# Design review: a minibinder for a ChrR-like cupin

The target was a ChrR-like cupin domain-containing protein from Actinomycetota.

Target sequence: MDIFKVHEENLEWVPADFPRAQMKVLYMDTRGGGQILLLHFDPYCDMPAHVHASSGEAAYVLEGELRQEGPEGEEVYPKGSFAFYPAGVDHGPYFTAEEGCTIISIFDGPLM

Starting binder: MRIKRRLRNNPDIRYYLIFAIQTASAKGEISAEQARSVLRTVIEAFREARGKDTVEISVEVDPETAEALEEIFDEAAELQ

A model of the two together, with the target as the first chain:
Amino acid sequence: MDIFKVHEENLEWVPADFPRAQMKVLYMDTRGGGQILLLHFDPYCDMPAHVHASSGEAAYVLEGELRQEGPEGEEVYPKGSFAFYPAGVDHGPYFTAEEGCTIISIFDGPLM
Amino acid sequence: MRIKRRLRNNPDIRYYLIFAIQTASAKGEISAEQARSVLRTVIEAFREARGKDTVEISVEVDPETAEALEEIFDEAAELQ
């Protein structure tokens, strides 16, 4: 197997699974080892809560800010924020404001 | 050329198709214009297949693109 290389600027954004969001697939391991995505959320995007039963997800904020309503008010996750969501753990909802947000998401297994 | 395929309605297959077509475009194997058109069709096909067991994809492309796409669809059909 050879080293896989791509520059994200040579990939085109395509619609993600929900409104106001786009994605690029940087890499996918066709043997069920997971995938690596860039995700862009437009300003004022709502991301519903979700869970991945078969894979953990690492998420890192590359640009902008993700926001979440918490018990003590609004929480803001700027560039440099990181979270790991174990398989089966519900996460979200999140939203964006005028800044929007771009993240890299790394899944360690299949989506189903 | 017209390529028509029926695939399992599986999010891993959708992500593979996006990955493979985007990568082929980045390598110059499929023109950016053809890749953009095919990706739009694939994504719309999965949206229309919501709640169904299979997705039908039908695209019109030039012969060179058709050859690359047939290999991509064959690989997608072999995913678990």

All structures and outcomes here came from computation, and none was measured in the laboratory.

## Round 1: Phe19, Arg36 and Glu75

Isoleucine in place of the binder's Phe19, with tyrosine in place of both Arg36 and Glu75, was predicted to diminish binding sharply. Phe19 had rested against target Phe4 and the strand from Val25 to Met28, Arg36 had formed a salt bridge with target Glu12, and Glu75 had no consistent partner. The variant could not be placed reliably on the target, so the starting binder remained the working design.

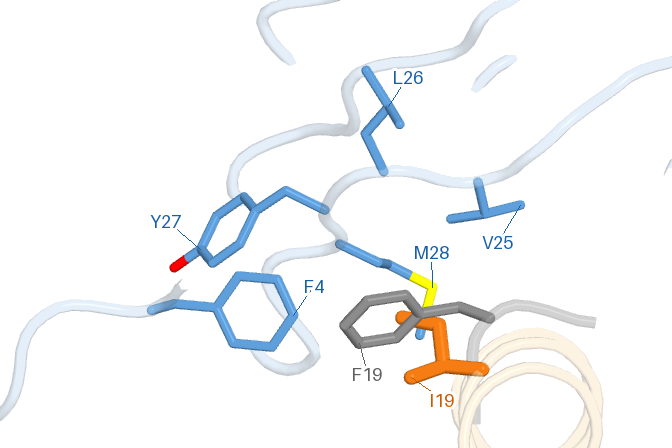
Isoleucine (orange) in place of Phe19 (gray), beside target Phe4 and Val25 to Met28 (blue). In every panel, a dashed line is a polar contact in that particular model; some don't hold up in repeat predictions, and the text doesn't count them.

## Round 2: Gln22

Asparagine in place of Gln22 was predicted to boost binding, and the swap was kept. Glutamine had hydrogen-bonded to the backbone of target Glu12 and Val25. Asparagine, one carbon shorter, retained only the Glu12 bond but packed against target Leu11 and Glu12. Binder Tyr15 also gained contact with target Val25, and binder Leu39 with target Glu12, suggesting that the smaller amide let the first two helices settle closer.

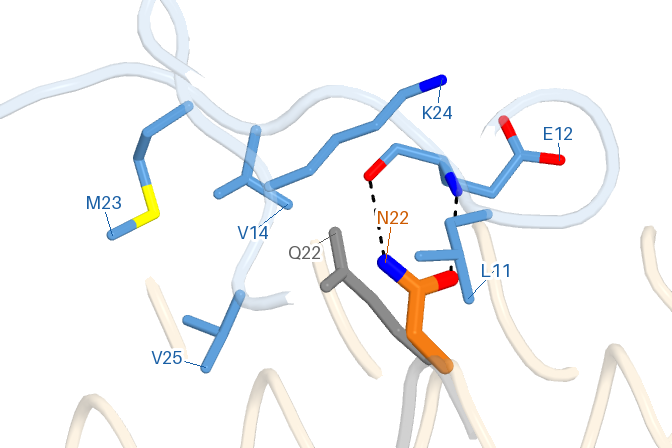
Asparagine in place of Gln22, near target Leu11, Glu12 and Val25.

## Round 3: Asn22 and Arg36

With aspartate in place of both Asn22 and Arg36, predicted binding diminished greatly, and the pair was dropped. Both original residues had engaged target Glu12. No dependable complex emerged, but repulsion between that glutamate and the two new negative charges was a plausible cause.

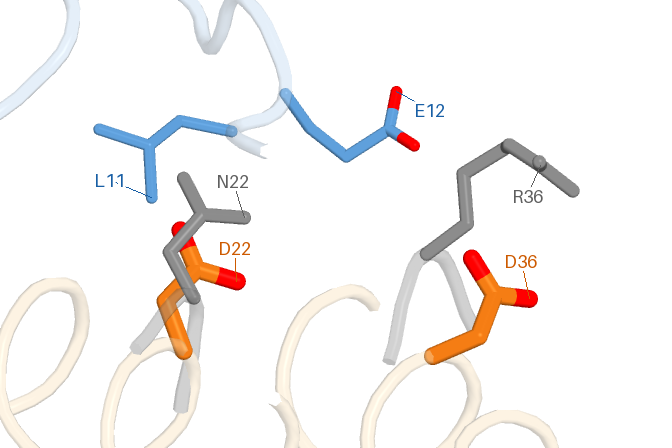
Aspartate in place of Asn22 and Arg36, beside target Leu11 and Glu12.

## Round 4: Phe19

Tryptophan in place of Phe19 left predicted binding essentially unchanged. The larger ring still covered target Phe4, Val25, Tyr27 and Met28, and traded packing against target Leu26 for a hydrogen bond to its backbone. This patch apparently accepted either aromatic side chain. The working design kept phenylalanine.

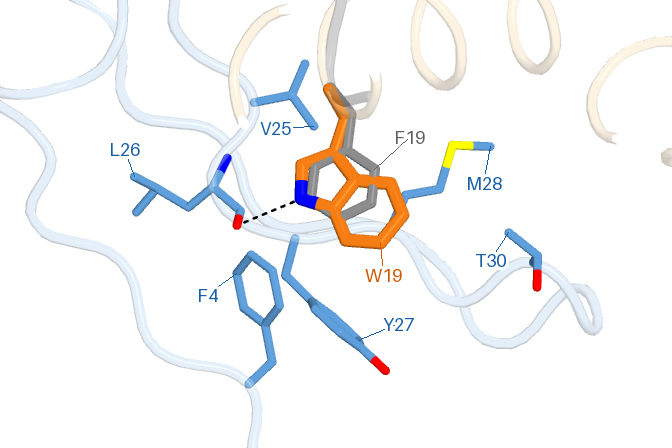
Tryptophan in place of Phe19, with target Phe4 and Val25 to Met28.

## Round 5: Asp12, Tyr15 and Phe19

Asparagine in place of Asp12, phenylalanine in place of Tyr15 and alanine in place of Phe19 were together predicted to diminish binding severely. Asp12 had hydrogen-bonded to the backbone of target Leu111, while Tyr15 had lain against target Met23, Val25, Leu37 and Leu111. Cutting the ring at position 19 down to a methyl group probably left its hydrophobic patch uncovered, though no trustworthy structure was obtained and the swaps were not separated. None was retained.

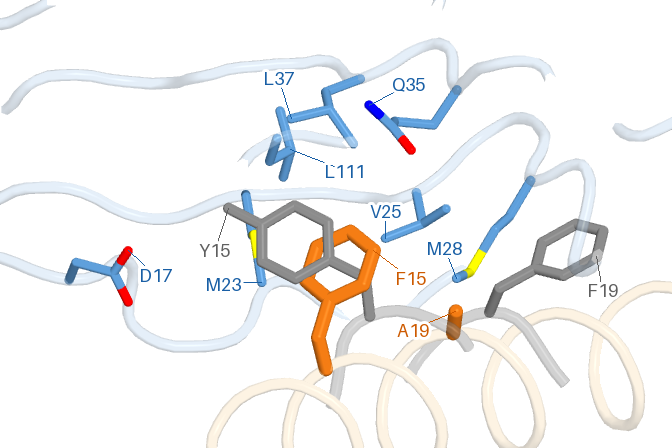
Phenylalanine in place of Tyr15 and alanine in place of Phe19, near target Met23, Val25, Met28 and Leu111.

## Round 6: Ile43

Predicted binding held about steady with leucine in place of Ile43. From the second helix, isoleucine had touched target Val14 and Pro15. Leucine reached only Val14, and binder Leu39 lost its contact with target Glu12, so those lost contacts seemed to matter little. Isoleucine stayed.

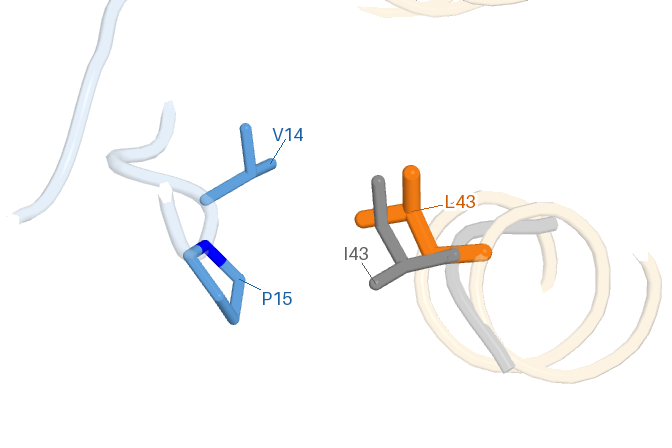
Leucine in place of Ile43, beside target Val14 and Pro15.

## Round 7: Tyr16 and Phe19

Histidine in place of Tyr16 and valine in place of Phe19 were predicted to diminish binding strongly and were discarded. Tyr16 had covered target Met28 and Thr30, next to the patch under binder Phe19. Shrinking both side chains likely removed too much packing from the first helix, although the variant's position on the target was too uncertain to inspect.

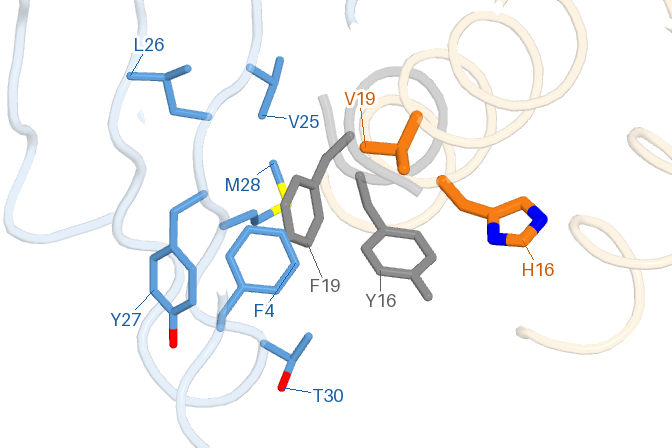
Histidine in place of Tyr16 and valine in place of Phe19, near target Phe4, Met28 and Thr30.

## Round 8: Asn22 and Ala26

This round put methionine in place of Asn22 and leucine in place of Ala26, which greatly diminished predicted binding. Methionine still touched target Leu11 but had no amide to bond with the target's Glu12 backbone. The new leucine met target Asn10, as alanine had. Binder Tyr15 lost target Val25, and binder Leu39 lost target Glu12 and Val14, as though the added bulk had lifted the helices. Neither swap was kept.

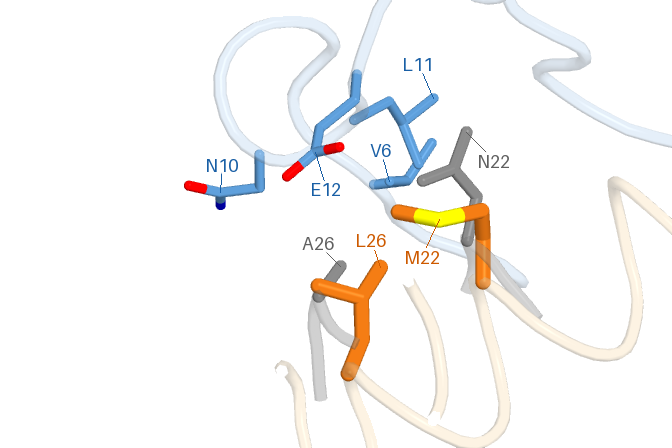
Methionine in place of Asn22 and leucine in place of Ala26, by target Asn10, Leu11 and Glu12.

## Round 9: Tyr15 and Ser25

Isoleucine in place of Tyr15, together with lysine in place of Ser25, was predicted to boost binding. Both entered the working design. Ile15 preserved contacts with target Met23, Val25 and Leu111, and touched Gln35 instead of Leu37. Whereas serine had no stable partner, Lys25 formed a salt bridge with target Glu12 and a hydrogen bond to the backbone of target Asn10. Binder Arg14 also gained a bond to the backbone of target Pro15. The lysine's new interactions offered an attractive explanation, but neither swap was tested alone.

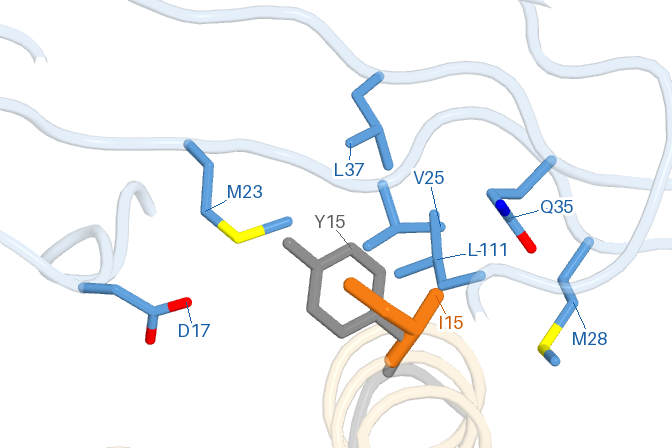
Isoleucine in place of Tyr15, among target Met23, Val25, Gln35, Leu37 and Leu111.

## Round 10: Phe19

Valine in place of Phe19, with no other swap, was predicted to diminish binding drastically and was rejected. No reliable bound arrangement was found. A small branched side chain presumably could not span target Phe4 and the Val25 to Met28 strand as the ring had, which could also have accounted for round 7.

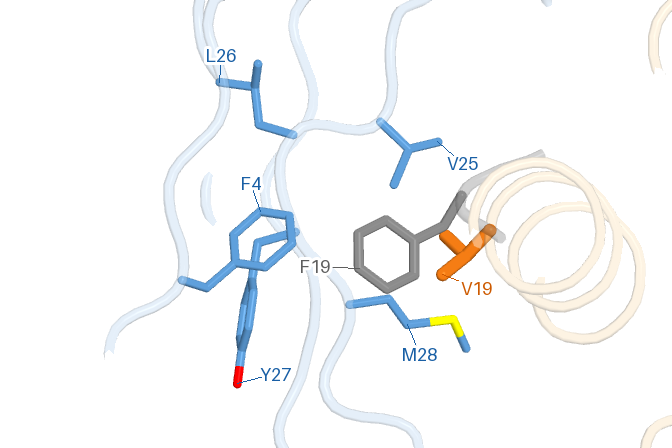
Valine in place of Phe19, facing target Phe4 and Val25 to Met28.

## Round 11: Arg14 and Ala32

Serine in place of Arg14 and tyrosine in place of Ala32 diminished predicted binding by a wide margin. Serine lost the arginine's salt bridge to target Asp17 and its bond to the target's Pro15 backbone. Tyr32 packed against target Glu12, which alanine had only grazed, while binder Arg36 lost its salt bridge to that glutamate. Either broken charge pair could have contributed, and the working design stood.

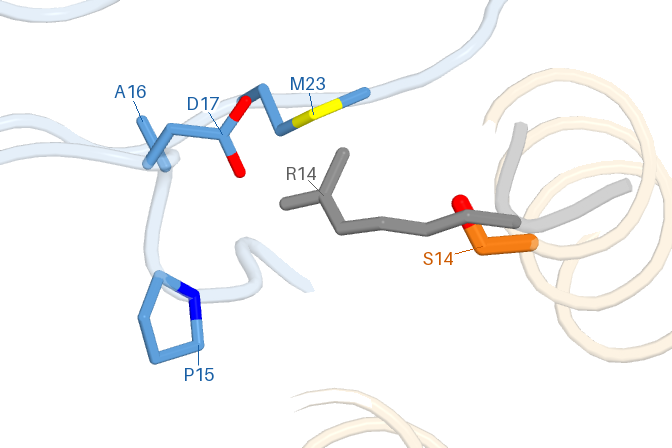
Serine in place of Arg14, near target Pro15, Ala16 and Asp17.

## Round 12: Ile15, Phe19 and Ala26

With leucine in place of Ile15, isoleucine in place of Phe19 and glutamine in place of Ala26, binding was predicted to diminish steeply. All were set aside. Without a credible complex, the effects on Ile15's largely hydrophobic contacts and on Ala26's contact with target Asn10 were unknown. Round 10 made the missing ring the leading suspect.

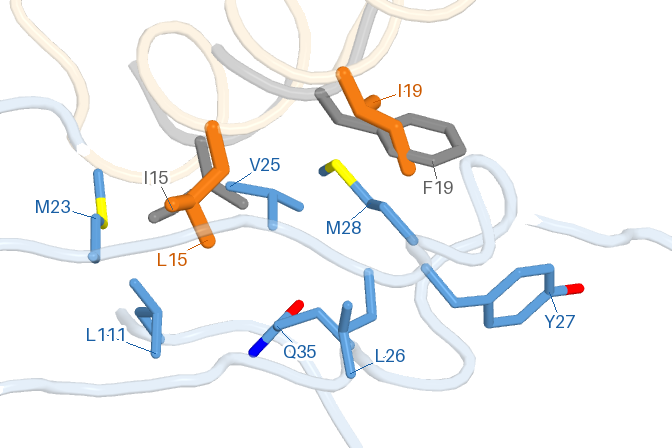
Leucine in place of Ile15 and isoleucine in place of Phe19, with target Met23, Val25, Met28 and Leu111.

## Round 13: Asn22 and Thr23

Threonine in place of Asn22 and methionine in place of Thr23 were predicted to diminish binding heavily and went no further. Thr22 only brushed target Leu11 and made no bond to target Glu12, while the new methionine maintained contact with target Phe4. Binder Ile15, Phe19 and Lys25 lost interactions with target Leu111, Leu26 and Asn10, respectively, and Ile15 picked up target Leu37, hinting at a shift along the first helix.

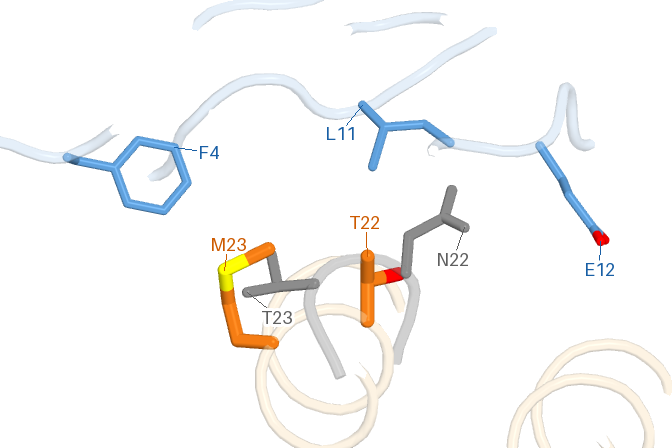
Threonine in place of Asn22 and methionine in place of Thr23, beside target Phe4, Leu11 and Glu12.

## Round 14: Asn10, Tyr16 and Arg47

Leucine in place of both Asn10 and Arg47 of the binder, plus alanine in place of Tyr16, was predicted to diminish binding. Alanine held on to target Met28 but no longer reached Thr30. Leu10 made only faint contact with target Met112, and Leu47 lost the arginine's marginal contact with target Pro15 and Ala16. Farther away, binder Asn22 let go of target Glu12, and binder Ile18 of target Val14. The cost may have been spread over these losses, and the swaps were dropped.

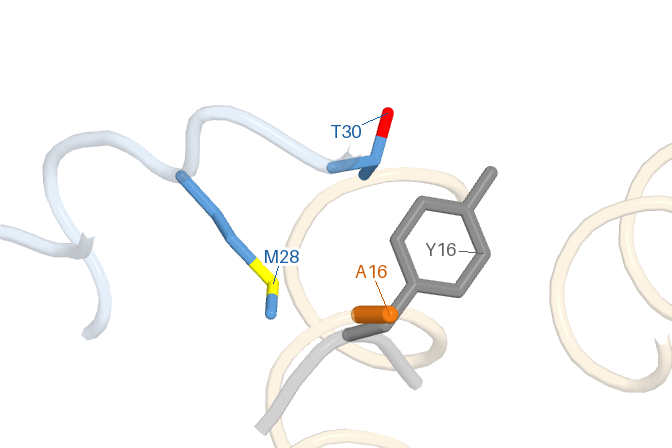
Alanine in place of Tyr16, next to target Met28 and Thr30.

## Round 15: Asn22 and Arg47

Methionine in place of both Asn22 and Arg47 sharply diminished predicted binding and was not adopted. Met22 packed against target Leu11 and Glu12 without the backbone hydrogen bond, and binder Ile15, Ile18 and Thr23 lost contact with target Leu111, Val14 and Phe4, respectively. Since Arg47 had been peripheral, position 22 was the likelier cause, consistent with round 8.

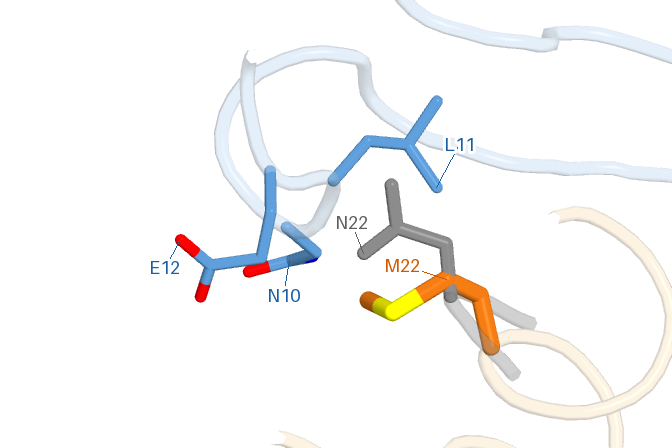
Methionine in place of Asn22, near target Asn10, Leu11 and Glu12.

## Round 16: Asn22 and Lys25

Arginine in place of Asn22 and histidine in place of Lys25 were predicted to diminish binding greatly, leaving the working design as it was. Arg22 bonded to the backbone of target Val25 instead of Glu12, and His25 found no lasting partner. Both positions thus gave up target Glu12, and the new positive charge at position 22 apparently did not replace the lysine's.

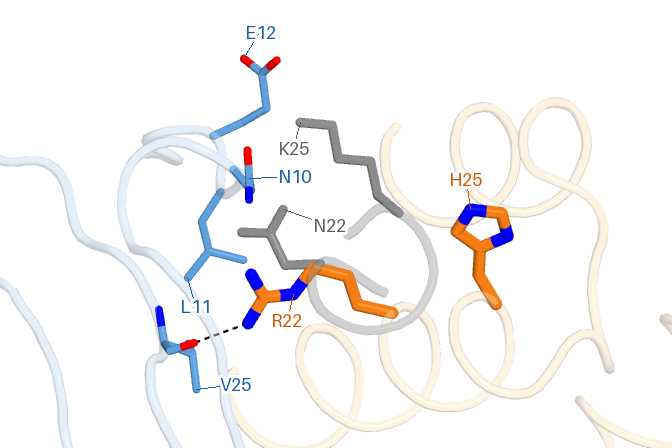
Arginine in place of Asn22 and histidine in place of Lys25, with target Asn10, Glu12 and Val25.

## Round 17: Phe19

Isoleucine in place of Phe19, this time alone, severely diminished predicted binding, so phenylalanine stayed. As with valine, the binder found no convincing position. Hydrophobicity alone seemed insufficient for the patch around target Phe4 and Tyr27, and this swap could have explained rounds 1 and 12.

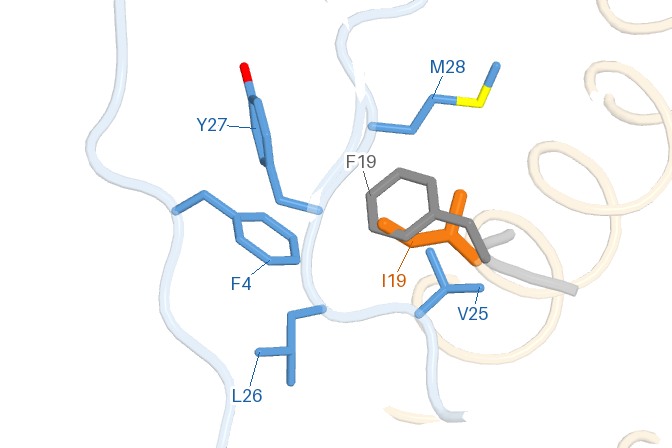
Isoleucine in place of Phe19, opposite target Phe4 and Val25 to Met28.

## Round 18: Arg14, Phe19 and Ala66

Lysine in place of Arg14, tryptophan in place of Phe19 and leucine in place of Ala66 were together predicted to boost binding, and all were kept. Lys14 preserved the salt bridge to target Asp17 but not the bond to Pro15, and binder Asp12 lost a bond to the backbone of target Met112. Trp19 again bonded to the backbone of target Leu26, while Leu66, on the third helix, had no regular target contact. Tryptophan alone had been neutral in round 4, so the contacts did not clearly explain the gain.

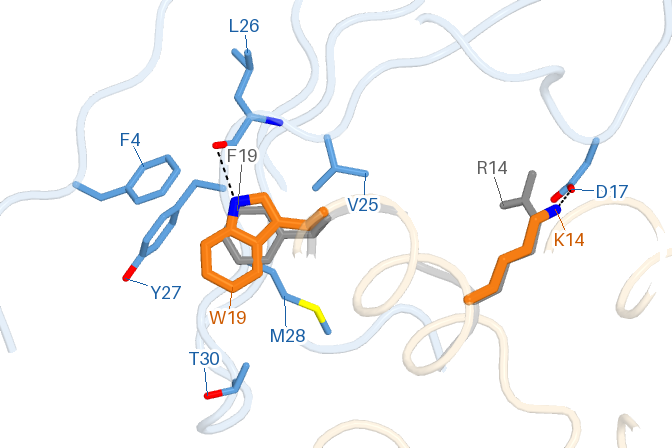
Tryptophan in place of Phe19 and lysine in place of Arg14, near target Phe4, Asp17 and Val25 to Met28.

## What the target wants from a binder

The best design came from round 18 and was predicted to bind far better than the start. It carried Lys14, Ile15, Trp19, Asn22, Lys25 and Leu66.

Final binder: MRIKRRLRNNPDIKIYLIWAINTAKAKGEISAEQARSVLRTVIEAFREARGKDTVEISVEVDPETLEALEEIFDEAAELQ

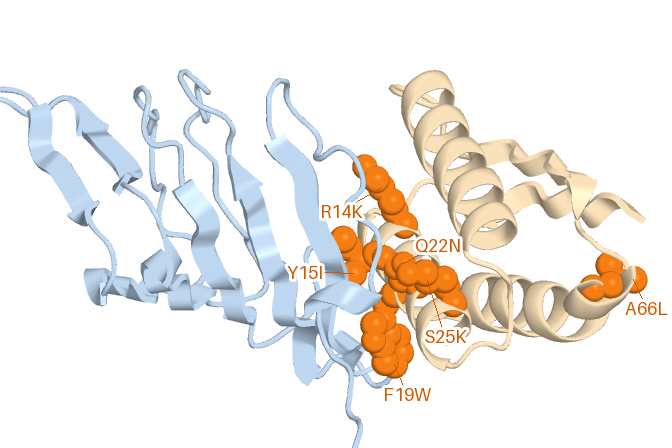
The final complex, with the target pale blue, the binder pale orange and the side chains that differ from the start as orange spheres.

The predictions favored an interface carried by the binder's first helix, with phenylalanine or tryptophan at position 19 covering target Phe4 and the Val25 to Met28 strand. Binder Ile15, Tyr16 and Ile18 extended this hydrophobic face, while Leu39 and either isoleucine or leucine at position 43 covered target Val14.

Around that core, the favored designs met target Glu12 with a short amide, Asn22, for its backbone, and with positive Lys25 and Arg36 for its side chain. They also kept lysine or arginine at position 14 for target Asp17, and Asp12 for the backbone of target Leu111.

The clearest thing to avoid was a smaller aliphatic residue at binder position 19. The predictions also disfavored non-amide residues at position 22, acidic groups facing target Glu12 and broken salt bridges, although that evidence came from combined swaps.